Client: The target is the iron-sulfur cluster assembly accessory protein from Hyphomicrobiales: MNFTITPAAEKFVRLMLRADGGATSGFRLAVTPGGCSGLSADIAVLPAPSAGDAIVERNGVRFFLPAESRLLLDGVTIDFADTPAQTGLVFRDPKARSCSSHG

The starting nanobody is: DVQLVESGGGLVQAGGSLRLSCAASGFNFIKHFMYWGRQAPGKGREWVSGITLLGSETAYASSVKGRFTISRDNAKNTLYLQMNNLKPEDTALYYCAKGAPPPFGEPPPEDFDYWGQGTQVTVSS

This is the structural model for those sequences.
């Protein structure tokens, strides 16, 4: 499982961990298919991984990843949108499906 | 308790500069768009400037655009307003406010979740 995190997303995650976490805390990232928009996520700062989570470290940042998230994040770049129209984590998957209606 | 504590106000000559600070505590600073507002004597409150969570976008009232710069230091939970080329009409009580995203832009003051007590800026001619 490999994913990339941009500097903007890493900065956001580190700030969340500083604000809400302790020494053993990690950033839980529960990613699910988001229909036409690609991937969506539930995020939380937790003191320990939930059952079935893997602990993954990137640049000194501890992530707690459920099994489905580990599969969905393979090859994905995690970015952060910081605009009035879109605020939060963005998942850039180079193989992301285009959503088309075909009756 | 949410607290927003403004500082850096004072008396300054027209054309001068001031830097306001807003120290935030009691909430997760990075989850909120932050704003500066002001209230001049005998007038209602007016939105001045706003900034997104990481500071990637900023917005300004037309009366201050080009003269004021909003910024934030998320590691220090502090919001700033650099005010340059000050004019007598900038004389007001300046306050910082937090809001939930969205809306961004020029939200009315009643839409803010909380604001501080303010710091007085007085610009003499």
């Amino acid at each position: 499982m490999n994913f990339t995190i941009t500097p903007a997303a890493e900065k956001f995650v580190r700030l969340m961990l500083r604000a809400d976490g302790g020494a053993t805390s990690g950033f839980r990232l529960a990613v699910t298919p988001g229909g036409c928009s690609g991937l969506s996520a539930d995020i939380a700062v937790l003191p320990a991984p939930s059952a079935g989570d893997a602990i993954v470290e990137r640049n000194g940042v501890r992530f707690f990843l459920p099994a489905e998230s580990r599969l969905l994040l393979d090859g994905v770049t995690i970015d952060f949108a910081d605009t009035p129209a879109q605020t939060g984590l963005v998942f850039r998957d180079p193989k992301a499906r285009s959503c088309s209606s075909h009756g | 308790d949410v607290q927003l504590v403004e500082s850096g106000g004072g008396l300054v000559q027209a054309g001068g500069s001031l830097r306001l600070s807003c120290a935030a505590s009691g909430f997760n600073f990075i989850k909120h768009f932050m704003y500066w507002g002001r209230q001049a004597p005998g007038k209602g409150r007016e939105w001045v400037s706003g900034i997104t969570l990481l500071g990637s976008e900023t917005a300004y009232a037309s009366s201050v655009k080009g003269r004021f710069t909003i910024s934030r230091d998320n590691a220090k939970n502090t919001l700033y307003l650099q005010m340059n080329n000050l004019k007598p009409e900038d004389t007001a009580l300046y306050y910082c406010a937090k809001g939930a995203p969205p809306p961004f832009g020029e939200p009315p003051p009643e839409d803010f979740d909380y604001w501080g007590q303010g710091t007085q800026v007085t610009v003499s001619s």

Consultant: All structures and binding effects here come from computation, not measurement.

Client: What do the binder mutations I30L, F33L, L53W and L54I do?

Consultant: On the target, I30 touches F12, L15 and M16, F33 touches P84 and T87, L53 meets T87, and L54 meets F80 and D82. Predicted affinity falls, so the starting design remains the baseline. The mutant has no reliable placement. Tryptophan may be too bulky at 53, but any of the four could be responsible.

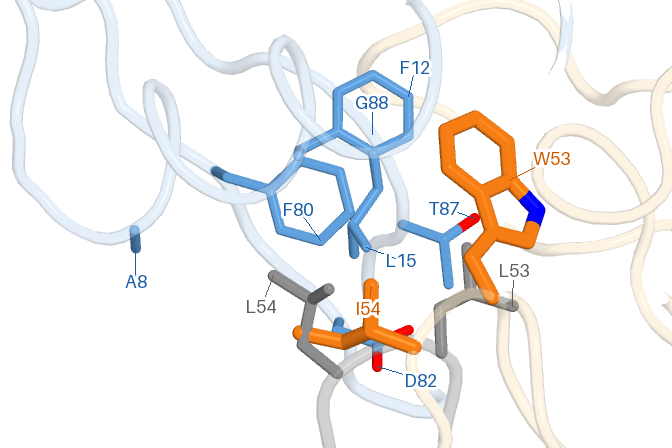
L53W and L54I near target F80, D82 and T87, with old side chains gray, new ones orange and target residues blue. Dashes in these pictures mark polar contacts in a single prediction; the text goes by what most predictions agree on, which may be fewer bonds.

Client: What about I30V, S56W and P102G?

Consultant: I30 rests on the target's F12, L15 and M16, S56 hydrogen-bonds to its D82, and P102 grazes its P84. This mutant is more likely to bind, by the model, and becomes the baseline. V30 keeps the same partners, while G102 makes no lasting contact. W56 loses the side-chain bond to D82, keeps the backbone one, and lies against target A8, A81 and D82. Binder T52 and E57 lose touch with target T83. The broad ring may bury enough surface to outweigh these losses, though its share isn't isolated here.

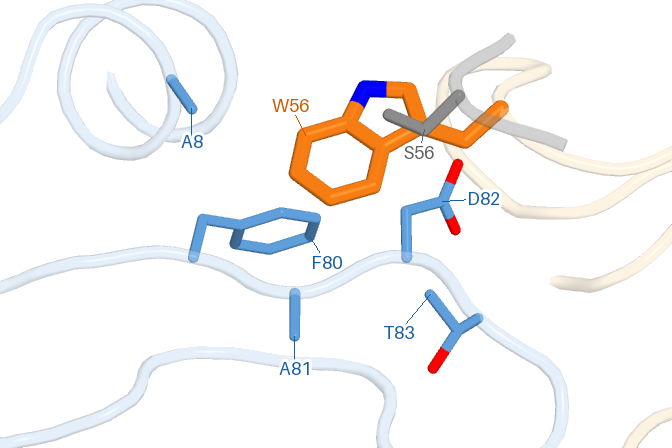
S56W beside target A8, A81 and D82.

Client: And V30I, L53N and E57Q?

Consultant: V30 sits on the target helix bearing F12, L15 and M16. L53 touches target T87 and bonds to D82 through its backbone, and E57 touches target P84. Predicted affinity falls sharply, and the model cannot settle on a complex. Isoleucine was accommodated at 30 in the starting design, so suspicion leans toward the polar residue at 53 or the lost charge at 57.

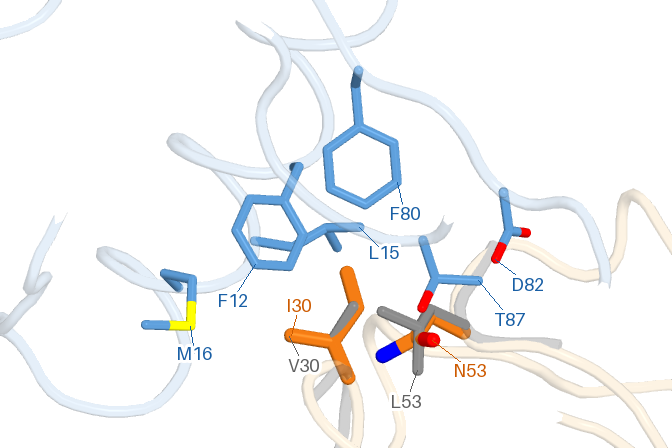
L53N and V30I on the baseline's pose, near target F12, L15, M16 and T87.

Client: How do T52R, L53Q and W56Y fare?

Consultant: T52 hydrogen-bonds to both the backbone and side chain of target D82, while L53 meets the target's T87 and W56 its A8, A81 and D82. The set is predicted to diminish binding greatly, leaving no trustworthy pose. Although its charge complements aspartate, arginine may not fit where the small threonine does. The other mutations could also contribute.

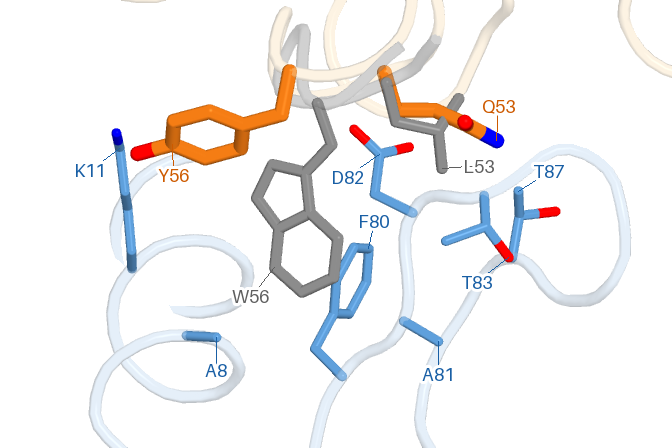
W56Y and L53Q on the baseline's pose, near target A8, D82 and T87.

Client: What happens with W56S alone?

Consultant: W56 covers target A8, A81 and D82. With serine, the binder is far less likely to bind, by the model, and has no dependable placement. This suggests that the ring's packing matters more than serine's hydrogen bond. The starting design does dock with serine, so the cost may depend on having V30 and G102.

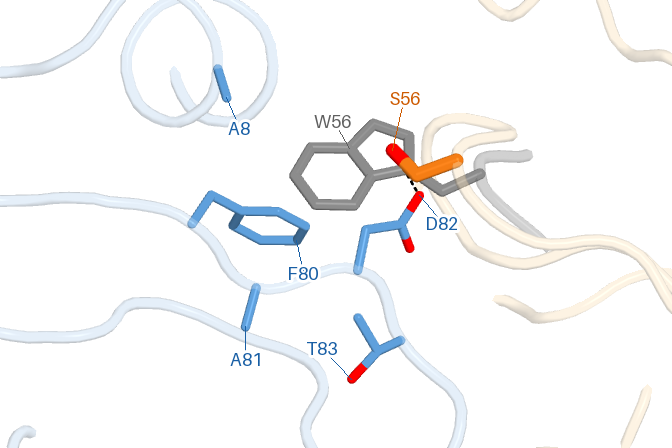
W56S beside target A8, A81 and D82.

Client: Suppose V30I and L53N come with F104M?

Consultant: V30 contacts the target's helix, L53 its T87 and F104 its P84. Predicted affinity falls steeply, with no clear complex to inspect. V30I and L53N have now appeared together in two losses. Asparagine may be a poor substitute for leucine's nonpolar surface, but it isn't tested alone.

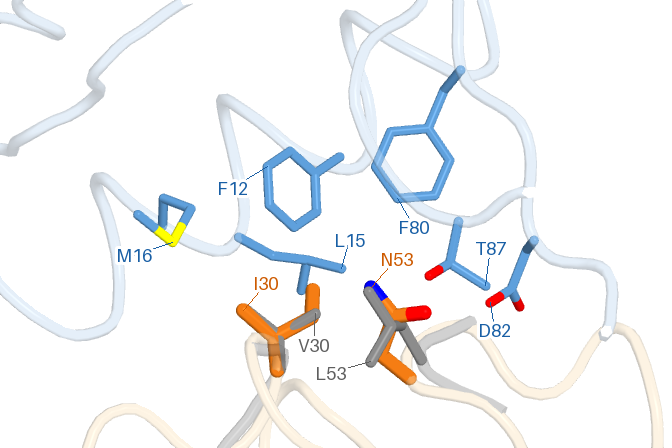
V30I and L53N on the baseline's pose, near target F12, M16 and T87.

Client: What of N28V, L53D and W56K?

Consultant: N28 hydrogen-bonds to the target's D20, L53 touches its T87, and W56 lies over its A8, A81 and D82. The model makes this mutant much less likely to bind and cannot place it reliably. Each mutation is a plausible cause: valine has no side-chain hydrogen bond to offer, aspartate brings negative charge near D82, and lysine lacks the broad ring.

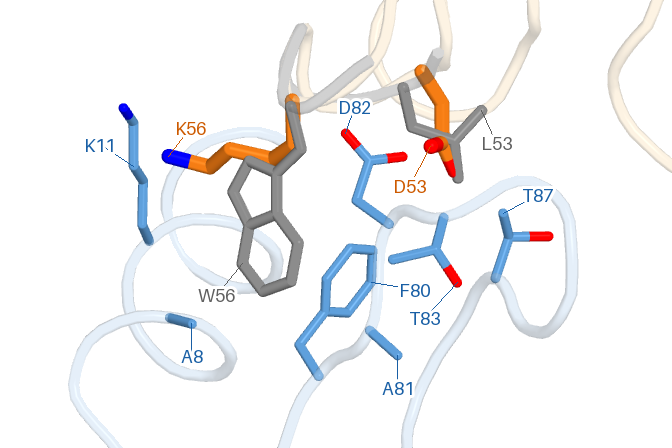
W56K and L53D on the baseline's pose, near target A81, D82 and T87.

Client: How about just K31R?

Consultant: K31 leans on target M16. Predicted affinity is essentially unchanged, so the baseline keeps lysine. R31 touches M16 and also reaches target I43. Both side chains are long and positive, which probably lets them do the same job, and the extra contact brings no clear benefit.

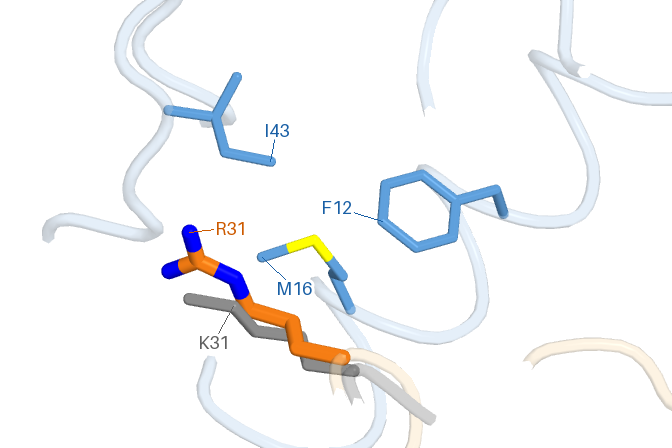
K31R beside target F12, M16 and I43.

Client: And V30M by itself?

Consultant: V30 nestles against target F12, L15 and M16. This single mutation is predicted to diminish binding severely, and no convincing pose remains. Methionine is hydrophobic too, so shape is the likely problem: the patch seems to suit a compact, branched side chain better than a long, flexible one.

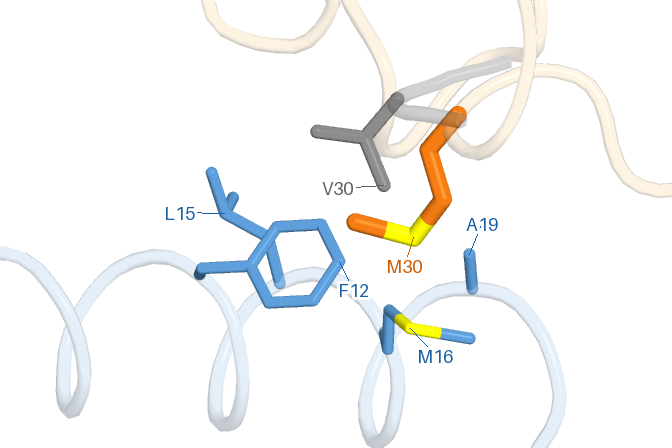
V30M beside target F12, L15, M16 and A19.

Client: What comes of K31R, H32Y, G105E and P109D together?

Consultant: K31 touches target M16, and the other three have no stable contact with the target. Predicted affinity rises, and all four enter the baseline. R31 meets target M16 and I43, while Y32, E105 and D109 still form no lasting contacts. Elsewhere, binder F33 and T52 gain packing against target P84, and E57 against target T83. K31R alone made little difference, so the others may help by shaping the loops, but their own contacts don't explain the gain.

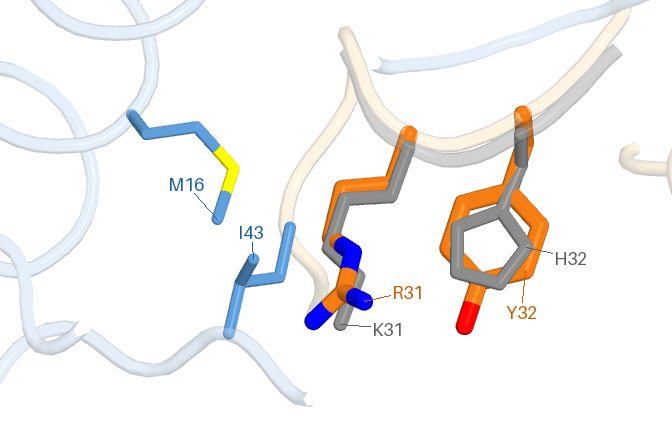
K31R and H32Y with target M16 and I43.

Client: What about R31E, T52V, P101V and F104L?

Consultant: R31 touches the target's M16 and I43, T52 bonds to its D82, and F104 meets its P84. P101 has no regular partner. By the model, binding becomes far less likely, and the pose is unresolved. Valine resembles threonine in shape but lacks its hydroxyl, which may cost the D82 bonds. The charge reversal at 31 is another candidate.

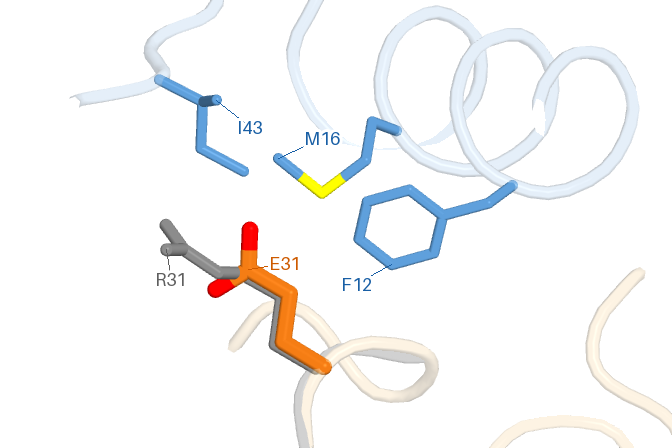
R31E on the baseline's pose, near target F12, M16 and I43.

Client: And R31F, W56S and G99R?

Consultant: R31 lies against target M16 and I43, W56 covers target A8, A81 and D82, and G99 makes no consistent contact. Predicted affinity falls a long way, with no credible complex. W56S was very costly alone in the previous baseline and could explain this, so little can be said about the other two.

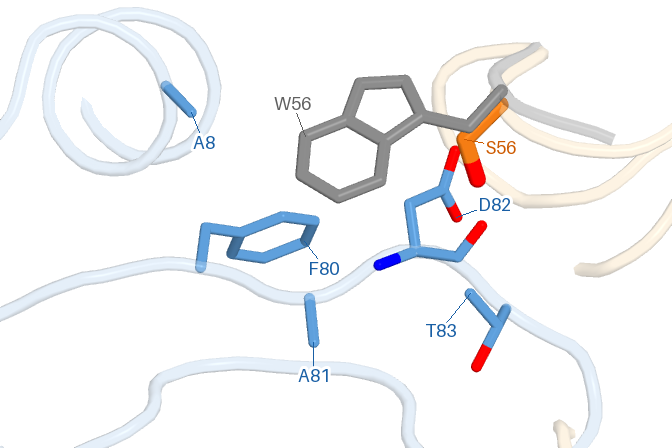
W56S on the baseline's pose, near target A8, A81 and D82.

Client: How does the mutant with N28V, L53N and W56K do?

Consultant: N28 bonds to target D20, L53 meets target T87, and W56 spans target A8, A81 and D82. The trio is predicted to diminish binding heavily, and its placement is uncertain. The similar mutant with L53D also lost, so negative charge at 53 is unlikely to be the whole explanation. Lost packing or the missing D20 bond would fit both.

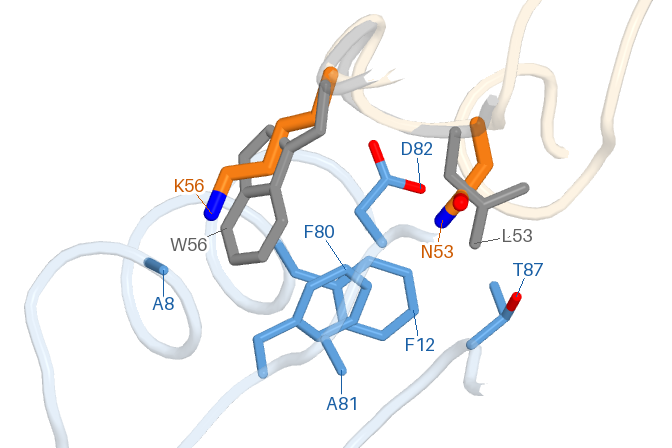
W56K and L53N on the baseline's pose, near target A8, D82 and T87.

Client: What do R31N, P101L and P103G do?

Consultant: R31 contacts target M16 and I43, while neither proline holds a steady contact. The mutant is much less likely to bind, by the model, which finds no firm pose. Asparagine may be too short to reach M16, and replacing two prolines may loosen the CDR3 loop. These effects can't be separated.

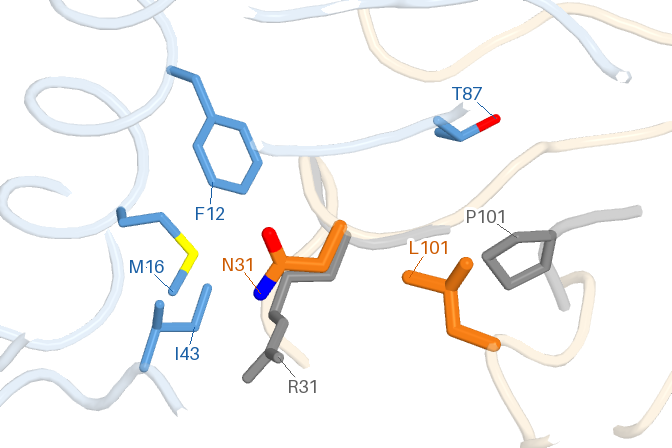
R31N and P101L on the baseline's pose, near target M16, I43 and T87.

Client: And F104L on its own?

Consultant: F104 rests on target P84. Leucine is predicted to boost binding and joins the baseline. L104 still touches P84, binder P101 now meets target T87, and binder T52 loses its P84 contact. The smaller side chain may let CDR3 settle closer. The earlier loss that included F104L therefore probably came from its companion mutations.

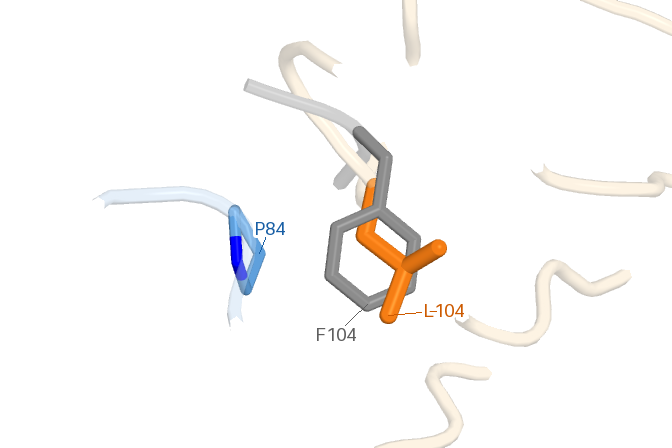
F104L beside target P84.

Client: What about R31Q, F33D, T52S and L104N?

Consultant: R31 now touches the target's M16, F33 its P84 and T87, and L104 its P84, while T52 bonds to its D82. Predicted affinity falls drastically, with no reliable pose, and the baseline stands. Polar residues at 33 and 104 probably strip the nonpolar cover from P84, though no mutation is isolated.

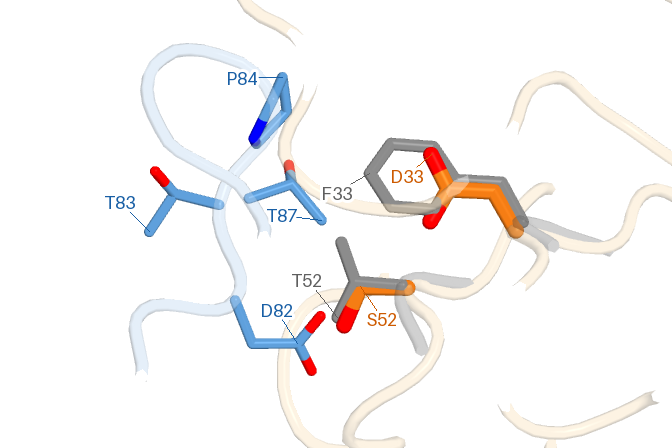
F33D and T52S on the baseline's pose, near target D82, P84 and T87.

Client: Which design is best overall?

Consultant: The one carrying I30V, K31R, H32Y, S56W, P102G, F104L, G105E and P109D. By the model it is far more likely to bind than the start, with moderate confidence in the interface. Its sequence is: DVQLVESGGGLVQAGGSLRLSCAASGFNFVRYFMYWGRQAPGKGREWVSGITLLGWETAYASSVKGRFTISRDNAKNTLYLQMNNLKPEDTALYYCAKGAPGPLEEPPDEDFDYWGQGTQVTVSS

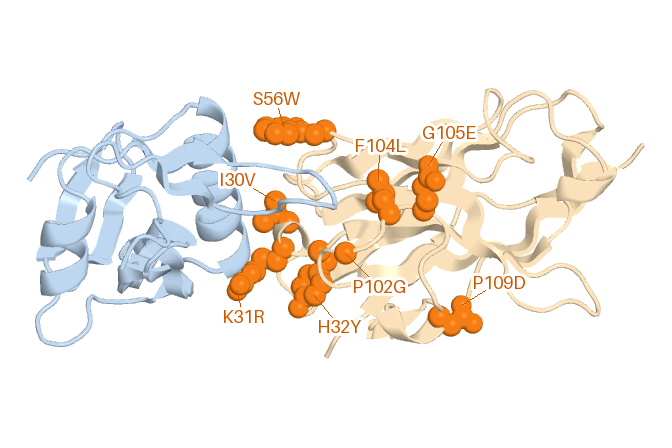
The final complex, with the target pale blue, the binder pale orange and side chains that differ from the start as orange spheres.

Client: So what does this target want from a binder?

Consultant: The predictions favor a CDR2 loop that surrounds target D82 with hydrogen bonds, from T52 and the backbone of residues 53 to 56. Around it they favor nonpolar packing: leucines at 53 and 54 against target T87 and F80, and tryptophan at 56 over target F80, A81 and D82. Target P84 is best served by F33 and a leucine at 104. Along the target helix, the preferences are a compact valine at 30 against F12, L15 and M16, arginine or lysine at 31 against M16, and asparagine at 28 bonding to D20.

The clearest things to avoid are methionine at 30 and serine at 56, each predicted to be very costly alone. Polar residues at 33, 53 or 104, and replacements for N28 or T52, also look unfavorable, but that evidence comes only from combined mutations.